The target is a DUF5615 domain-containing protein.

Target sequence: MKFLVDENTGIKVSHFLSEQGYDSVSATEKFLGFTDKVILKKAEQEKRIVITNDKDFGDLIFYHGLNSRGVVLLRLVDESVQNKIKIIKILLEKHQDKIKGNFVVVSENNIRVRKL

Starting nanobody, numbered sequentially along the chain: EVQLVESGGGLVQPGGSLRLSCVGSGRGFSDYSMGWYRQAPGQEPEFLARIFTSGGTDYADSVKGRFTISRDLAKSTVYLQMDYLKPEDTAVYYCNAFNVSTLEEAWGQGTQVTVSS

Modelled complex:
């Protein structure tokens, strides 16, 4: 699986995914200054699953129908980098089959999945 | 669960204006992003405009500059102001509500807009 991690989610989350052997890019590192719509076009062109904690960005993805690869929206009470990584690790270990082609909303205690 | 009812459709001449309303019932209206779509017979639904929970907006290129989405949270209502209407705007117009955190979605039953001489 390939990932794009948005600016609000953070560079360190993208680096964690790379350390785990995934092809991950950070919007902060690769697409700084690009609009949300351009970033989404790049993610689609590069066949990347988008990881974001921004509700408006997640909503934009959903109603434009731009993401056939998948979306993970983080809705966490604890927004620390350590907790984001913990939750993503659990998601990849226990629910990896639910990510591709789906809109996934994940919190500390819950996962919601909707096919794109 | 939110329920949506559209109104304000009708017959209008080319170059005219119409304002559509979509009234939501149920709790948590402010937690939904709201949007407008249209569908002409035999065609796929077309996205027109959206207003996010933050108040930010987005528009399809086909209607940018002619259509304006707005909302009144106190009345649980979203509006679509349609100006400079053309015969190709003839369609059934649907209101949509989506809560991106819960993945709950609702659609109205639609209101007919006909632009014709």
């Amino acid at each position: 699986m390939k990932f794009l991690v948005d600016e609000n989610t953070g560079i360190k989350v993208s680096h964690f995914l790379s350390e785990q052997g995934y092809d991950s890019v950070s919007a902060t590192e690769k697409f700084l200054g690009f609009t949300d719509k351009v970033i989404l076009k790049k993610a689609e062109q590069e066949k990347r699953i988008v990881i974001t904690n921004d509700k408006d960005f997640g909503d934009l993805i959903f109603y434009h129908g731009l993401n056939s690869r998948g979306v993970v929206l983080l809705r966490l009470v604890d927004e620390s980098v350590q907790n984001k990584i913990k939750i993503i690790k659990i998601l990849l270990e226990k629910h990896q089959d639910k990510i591709k082609g789906n809109f996934v909303v994940v919190s500390e205690n819950n996962i919601r999945v909707r096919k794109l | 669960e939110v329920q949506l009812v559209e109104s304000g459709g009708g017959l209008v001449q080319p170059g005219g204006s119409l304002r559509l309303s979509c009234v939501g019932s149920g709790r948590g209206f402010s937690d939904y992003s709201m949007g407008w779509y249209r569908q002409a017979p035999g065609q796929e639904p077309e996205f027109l405009a959206r207003i996010f929970t933050s108040g930010g907006t987005d528009y399809a290129d086909s209607v940018k500059g002619r259509f304006t989405i707005s909302r009144d949270l106190a009345k649980s209502t979203v509006y679509l102001q349609m100006d400079y209407l053309k015969p190709e705007d003839t369609a059934v117009y649907y209101c949509n509500a989506f809560n991106v955190s819960t993945l709950e979605e609702a659609w109205g039953q639609g209101t007919q807009v006909t632009v014709s001489s």

All structures and outcomes here are computed predictions, judged at the binding interface, and none has been measured.

## Met34Val and Ser101Val

Under Met34Val and Ser101Val, predicted binding is better than for the starting design. In CDR3, Ser101 only grazes the target, whereas valine packs against target Lys55 and Arg75, whose long aliphatic stems can suit a small hydrophobic neighbor. Position 34, in CDR1, makes no lasting contact with either side chain, and binder Arg50 loses its salt bridge to target Asp59. The new packing is a plausible source of the gain, though the changes come together. Both are carried forward.

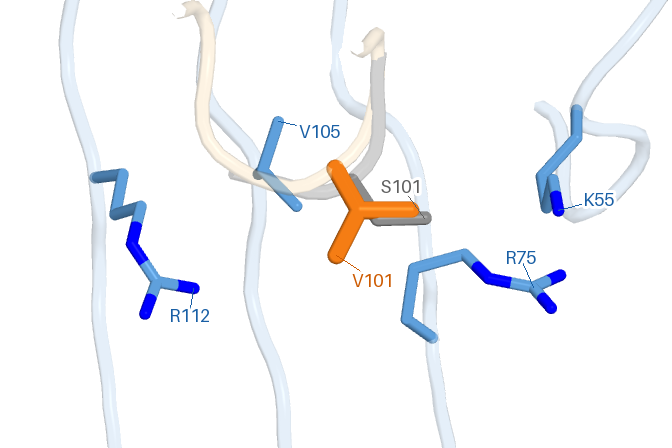
Ser101Val beside target Lys55, Arg75, Val105 and Arg112, with the old side chain gray, the new one orange and target residues blue. Dashes in these pictures mark polar contacts in a single prediction; the text follows the consensus of the predictions, so the two can differ.

## Thr53Tyr and Ser54Tyr

Thr53Tyr with Ser54Tyr is worth a look, because it severely impairs predicted binding. In the best design so far, these CDR2 residues sit against a target helix: Thr53 brushes target Lys55 and Asp56, and Ser54 hydrogen bonds to that aspartate. The variant has no reliable pose, so I can only infer that adjacent aromatic rings are too bulky here. Both changes are dropped.

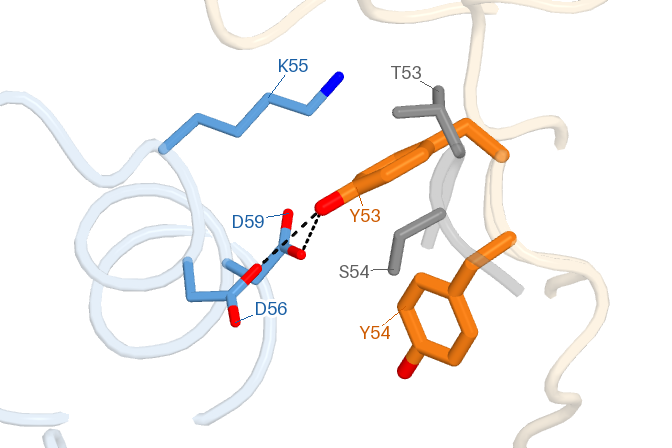
Thr53Tyr and Ser54Tyr with target Lys55, Asp56 and Asp59.

## Phe52Met and Val100Glu

I'd call Phe52Met with Val100Glu a heavy loser for predicted binding. Phe52 in CDR2 lies on target Asp56, Asp59 and Leu60, while Val100 in CDR3 nestles among target Lys55, Gly58, Asp59, Leu73 and Phe103. The variant cannot be placed with confidence. Burying a carboxylate beside hydrophobic residues and an aspartate looks costly, although the methionine may contribute too. Neither is kept.

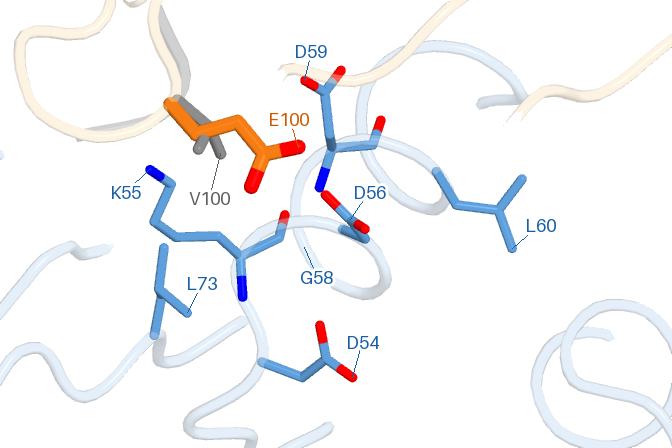
Val100Glu, laid onto the earlier design's pose, among target Asp54, Lys55, Asp56, Gly58, Asp59, Leu60 and Leu73.

## Ser54Thr and Thr102Ser

Flagging Ser54Thr with Thr102Ser: this variant is predicted to bind more loosely than the best design so far. Threonine at binder position 54 keeps the hydrogen bond to target Asp56 and adds packing against it. Position 102, in CDR3, just skims target Arg112 before and after. These contacts don't explain the loss, and the pair is set aside.

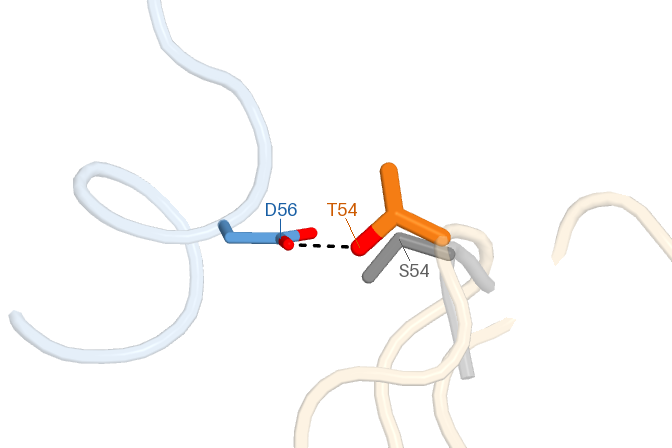
Ser54Thr next to target Asp56.

## Phe52Ile and Phe98Met

The variant with Phe52Ile and Phe98Met gives a loss in predicted affinity. Ile52 still touches target Asp56 and Asp59 but no longer reaches Leu60. In CDR3, Met98 packs on target Phe62 and Tyr63, as the phenylalanine does.

Elsewhere, binder Ser33 loses its hydrogen bond to target Asp59, Val100 its packing on target Leu73, and Leu103 its backbone hydrogen bond to target Arg114. That suggests the whole binder seats less well, and neither change is retained.

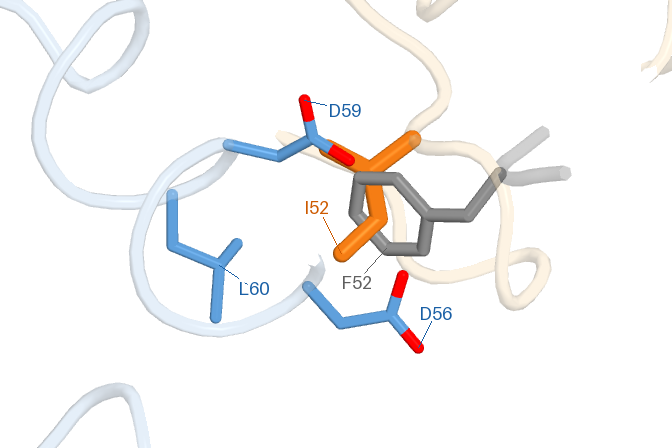
Phe52Ile against target Asp56, Asp59 and Leu60.

## Phe98Met

Applied alone to the best design so far, Phe98Met strongly disfavors predicted binding. No dependable pose remains. Binder Phe98 meets the rings of target Phe62 and Tyr63, and a flexible methionine probably replaces that aromatic packing poorly. Both variants with Met98 lose ground, though the contacts don't tell us why it does less harm alongside Phe52Ile. The phenylalanine stays.

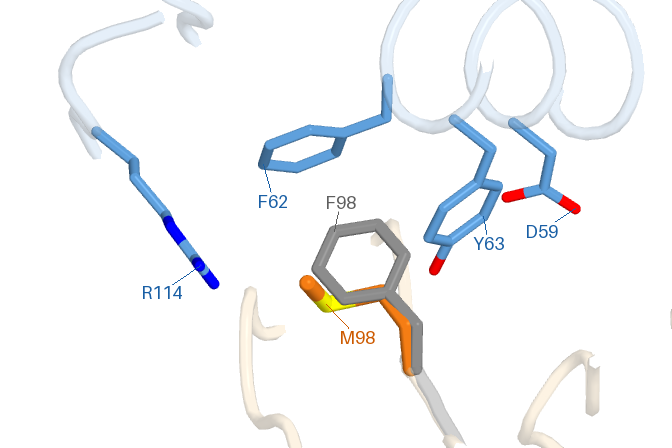
Phe98Met with target Asp59, Phe62, Tyr63 and Arg114.

## Val101Ser and Glu105Ala

Under Val101Ser and Glu105Ala, modelled binding is worse. Returning binder position 101 to serine trades packing on target Lys55 and Arg75 for a hydrogen bond to Arg75. Further along CDR3, alanine gives up the glutamate's salt bridge to target Arg114 and its hydrogen bond to target Tyr63. Binder Leu103 also slips off target Val113. Either the lost packing or the lost charge pair could be responsible, and both changes are discarded.

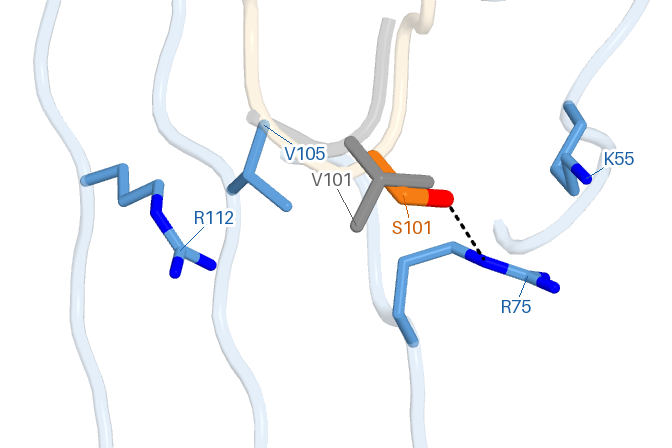
Val101Ser near target Lys55, Arg75, Val105 and Arg112.

## Ser33Arg and Asn96Gln

Ser33Arg with Asn96Gln deserves a look, because it sharply weakens predicted binding. Ser33 in CDR1 hydrogen bonds to target Asp59, and Asn96 at the base of CDR3 packs on and hydrogen bonds to target Tyr63. Arginine might seem a natural partner for the aspartate, but the variant finds no convincing pose. I suspect there is too little room for one or both longer side chains. Neither goes forward.

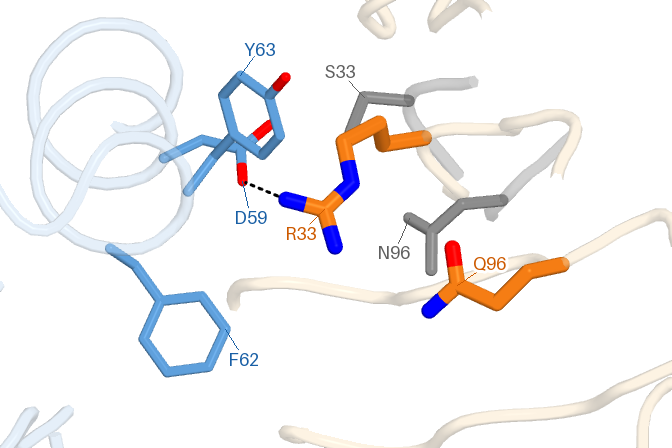
Ser33Arg and Asn96Gln facing target Asp59, Phe62 and Tyr63.

## Phe52Gln and Tyr59Asp

I'd call Phe52Gln with Tyr59Asp neutral for predicted binding. Gln52 gives up packing on target Asp59 and Leu60, but stays against target Asp56 and hydrogen bonds to its backbone. Binder position 59, in CDR2, only grazes target Lys37 as either residue. The polar bond may make up for the lost ring, or the aspartate may mask a cost. The best design so far is unchanged.

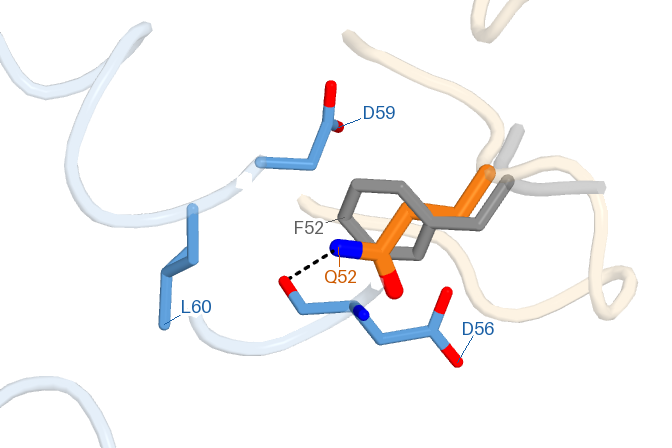
Phe52Gln beside target Asp56, Asp59 and Leu60.

## Arg50Gly and Tyr59Asp

Flagging Arg50Gly with Tyr59Asp: here the prediction is tighter binding than the best design so far. Arg50 in CDR2 packs on target Tyr63, and glycine gives up that contact. Binder Ser33 now packs on the tyrosine and hydrogen bonds to it through both side chain and backbone, while the binder's new Asp59 makes a backbone hydrogen bond to target Lys37.

My reading is that removing the arginine lets target Tyr63 settle closer to CDR1. Neither change is tested alone, so the credit is shared, and both are carried forward.

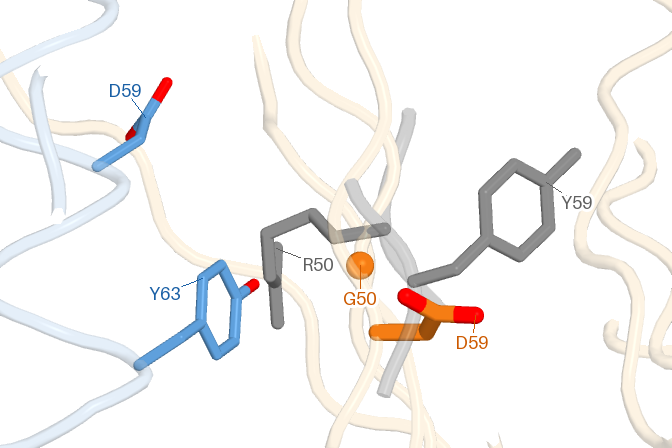
Tyr59Asp and Arg50Gly, shown with target Asp59 and Tyr63.

## Val100Gly

The Val100Gly variant shows a large loss in predicted affinity. Binder Val100 fills the space between target Lys55, Gly58 and Asp59 on the helix and Leu73 and Phe103 on the strands. With glycine there is no trustworthy pose, presumably because that space is left empty and CDR3 becomes more flexible. Together with the earlier Val100Glu variant, this argues for a hydrophobic side chain here. Valine stays.

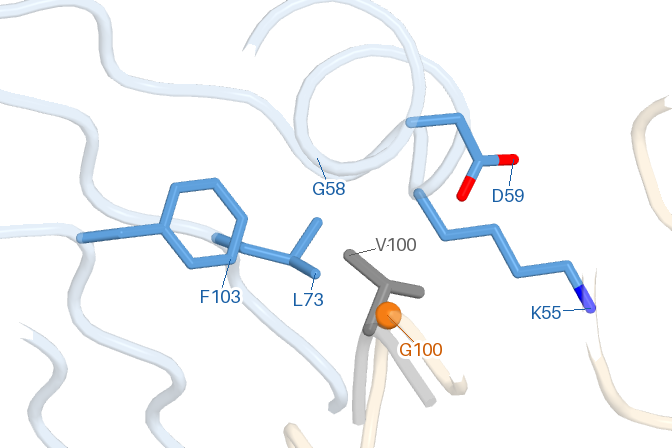
Val100Gly among target Lys55, Gly58, Asp59, Leu73 and Phe103.

## Asp58Thr

Applied to the best design so far, Asp58Thr favors predicted binding. This CDR2 change gives up a salt bridge to target Lys37 and packing on target His64, but keeps the hydrogen bond to His64 and the packing on target Leu60. Threonine's methyl group plausibly suits that leucine better than a carboxylate does.

The surroundings adjust as well. Binder Asp61, in the framework, takes over the salt bridge to Lys37. Target Tyr63 gains packing from binder Phe52 and a hydrogen bond from the Val34 backbone, while losing hydrogen bonds from Ser33 and Asn96. Thr58 is carried forward.

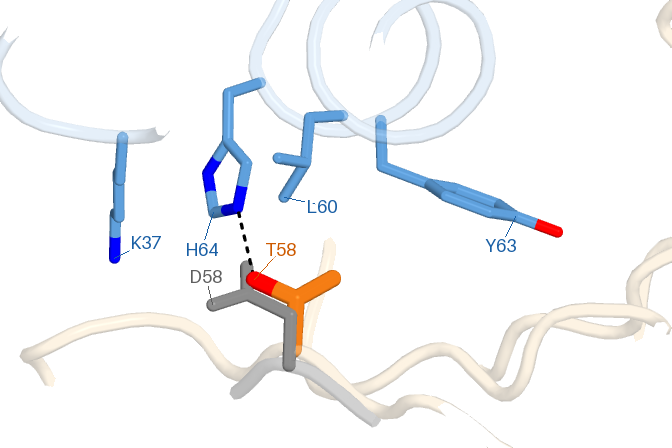
Asp58Thr with target Lys37, Leu60, Tyr63 and His64.

## Glu105Asp

Under Glu105Asp, predicted binding is essentially unaffected. The shorter acid keeps the salt bridge to target Arg114, though it no longer packs against it, and binder Asp61 loses a salt bridge to target Lys41. Charge seems to matter more than reach at position 105. With nothing gained, glutamate stays.

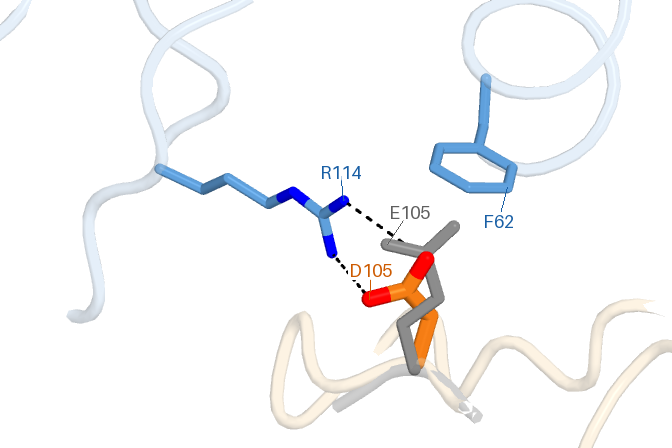
Glu105Asp near target Phe62 and Arg114.

## Ser54Asn and Glu105Pro

Ser54Asn with Glu105Pro is worth a look, because it badly impairs modelled binding. The pair replaces the serine that hydrogen bonds to target Asp56 and the glutamate that pairs with target Arg114, and no credible pose results. Proline removes the charge and constrains the CDR3 backbone, while asparagine may fit poorly where serine sits. I can't separate these effects, and both changes are dropped.

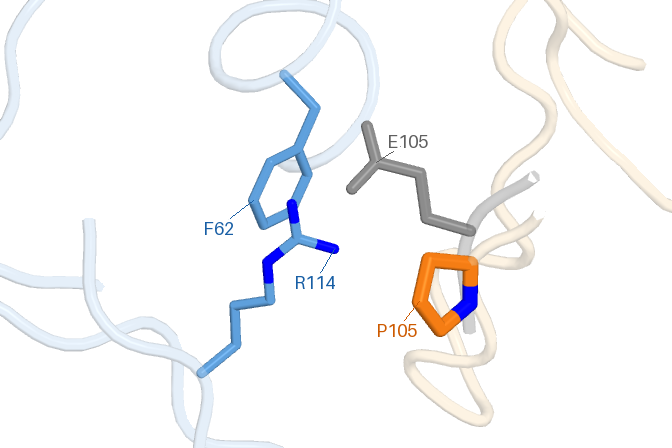
Glu105Pro beside target Phe62 and Arg114.

## Thr102Val and Leu103Ile

I'd call Thr102Val with Leu103Ile a loser for predicted binding. Val102 does pack on target Arg112, and binder Val101 gains packing on target Arg75. But Leu103 spreads across the target's strands, touching Phe103, Val105, Arg112, Val113 and Arg114. Isoleucine loses Phe103, Val113 and the backbone hydrogen bond to Arg114.

Binder Tyr37 also leaves target Tyr63, and Glu105 stops packing on target Arg114. The combination appears to seat CDR3 less well and is not kept.

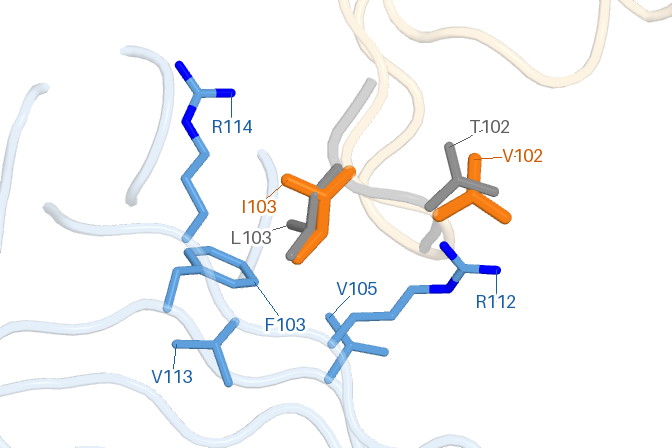
Leu103Ile and Thr102Val against target Phe103, Val105, Arg112, Val113 and Arg114.

## Gly35Thr and Thr58Phe

Flagging Gly35Thr with Thr58Phe: predicted binding is far looser than for the best design so far. The backbone of Gly35, in CDR1, hydrogen bonds to target Tyr63, and a side chain here could block that close approach. Phenylalanine at binder position 58 removes the hydroxyl available to target His64 and adds bulk beside target Leu60. With no reliable pose, either explanation is conjecture. Both changes are discarded.

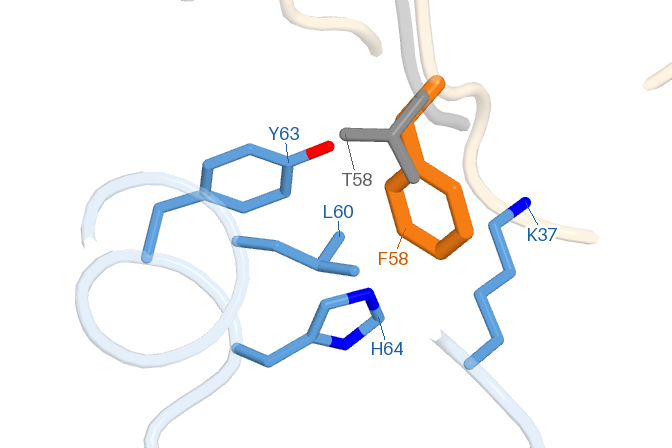
Thr58Phe with target Lys37, Leu60, Tyr63 and His64.

## Asn96Arg and Leu103Met

The variant with Asn96Arg and Leu103Met comes out at lower predicted affinity. Met103 reproduces all the leucine's contacts. Arg96 packs on target Phe62 and makes a backbone hydrogen bond to target Tyr63, residues the asparagine only brushes.

However, that tyrosine loses its hydrogen bond to binder Gly35 and its packing with Phe52, despite regaining a bond to Ser33. Binder Glu105 also loses packing on target Arg114. The arginine may be disturbing the fit around Tyr63, though it isn't tested alone. Neither change is retained.

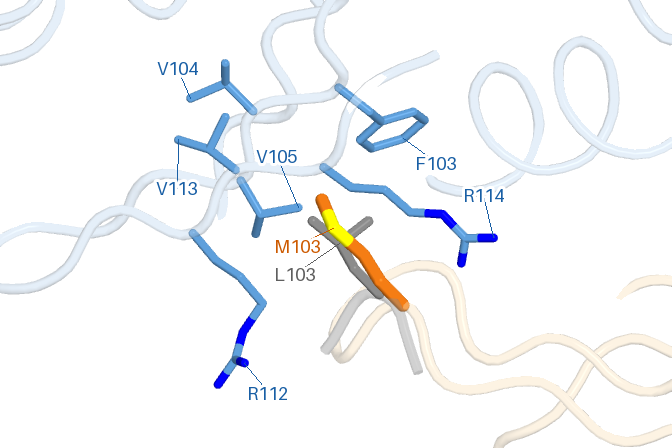
Leu103Met over target Phe103, Val104, Val105, Arg112, Val113 and Arg114.

## Gly35Tyr and Asn96Gln

Applied to the best design so far, Gly35Tyr with Asn96Gln heavily disfavors predicted binding. Both changes add bulk near target Tyr63, where binder Gly35 makes its backbone hydrogen bond and Asn96 sits at the edge of contact. The variant cannot be posed with confidence. Every variant enlarging either position fares worse, which suggests crowding, although each carries a second change. The pair is dropped.

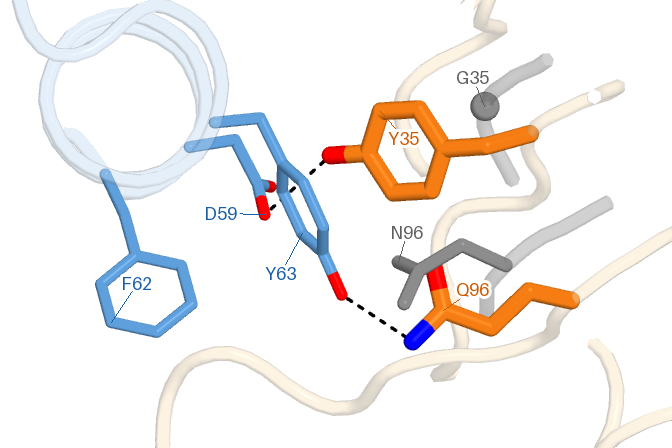
Gly35Tyr and Asn96Gln near target Asp59, Phe62 and Tyr63.

## Val34Ala and Leu103Ile

Under Val34Ala and Leu103Ile, predicted binding is about the same. Ala34 loses the backbone hydrogen bond to target Tyr63, but binder Asn96 forms a hydrogen bond to that tyrosine. Ile103 loses target Val113, and binder Glu105 its packing on target Arg114. This time, though, isoleucine keeps target Phe103 and the backbone bond to Arg114. It can evidently be accommodated, so the earlier loss may depend on its pairing with Val102. Neither change is adopted.

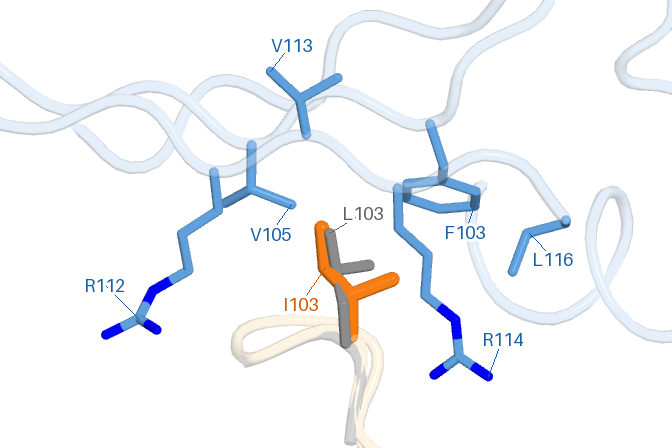
Leu103Ile with target Phe103, Val105, Arg112, Val113, Arg114 and Leu116.

## The final design

The best design overall carries Met34Val, Arg50Gly, Asp58Thr, Tyr59Asp and Ser101Val. It is predicted to bind far better than the starting nanobody, and its modelled interface is confident.

Final sequence: EVQLVESGGGLVQPGGSLRLSCVGSGRGFSDYSVGWYRQAPGQEPEFLAGIFTSGGTTDADSVKGRFTISRDLAKSTVYLQMDYLKPEDTAVYYCNAFNVVTLEEAWGQGTQVTVSS

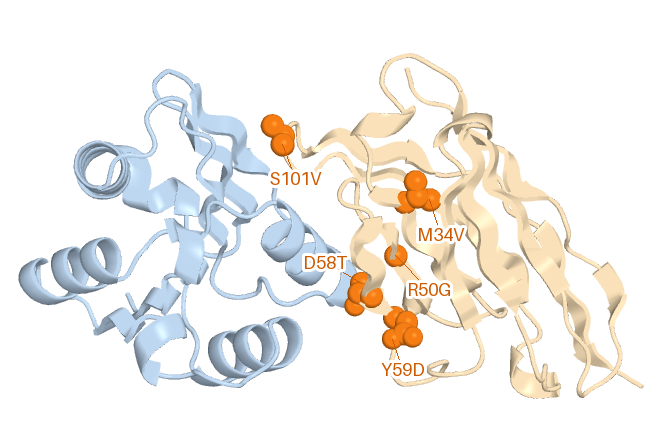
The whole final complex, with the target pale blue, the binder pale orange and side chains that differ from the start as orange spheres.

## What this target wants

The predictions favor a close fit around the target's helical Phe62 and Tyr63. Binder Phe98 supplies an aromatic partner for Phe62, while Tyr37, Phe47 and Phe52 pack on Tyr63 and the backbone at positions 34 and 35 hydrogen bonds to it. Small residues at 33, 35, 50 and 96 appear to leave the room this needs, though that evidence comes from paired changes.

In CDR3, they favor hydrophobic side chains: valine at 100 between the target's helix and strands, valine at 101 against target Lys55, and leucine at 103 across the strands, with isoleucine tolerated in one pairing. Position 105 suits either acid, opposite target Arg114.

The preferred polar partners are compact: binder Ser33 for target Asp59, Ser54 for target Asp56, and Thr58 for target His64. Near target Lys37, binder Asp59 contributes through its backbone, while Asp61 pairs with both Lys37 and Lys41.

The clearest things to avoid are emptying position 100 and replacing the ring at 98 with methionine. Paired changes also caution against a charge at 100, proline or alanine at 105, and added bulk at 33, 35, 53, 54, 58 or 96.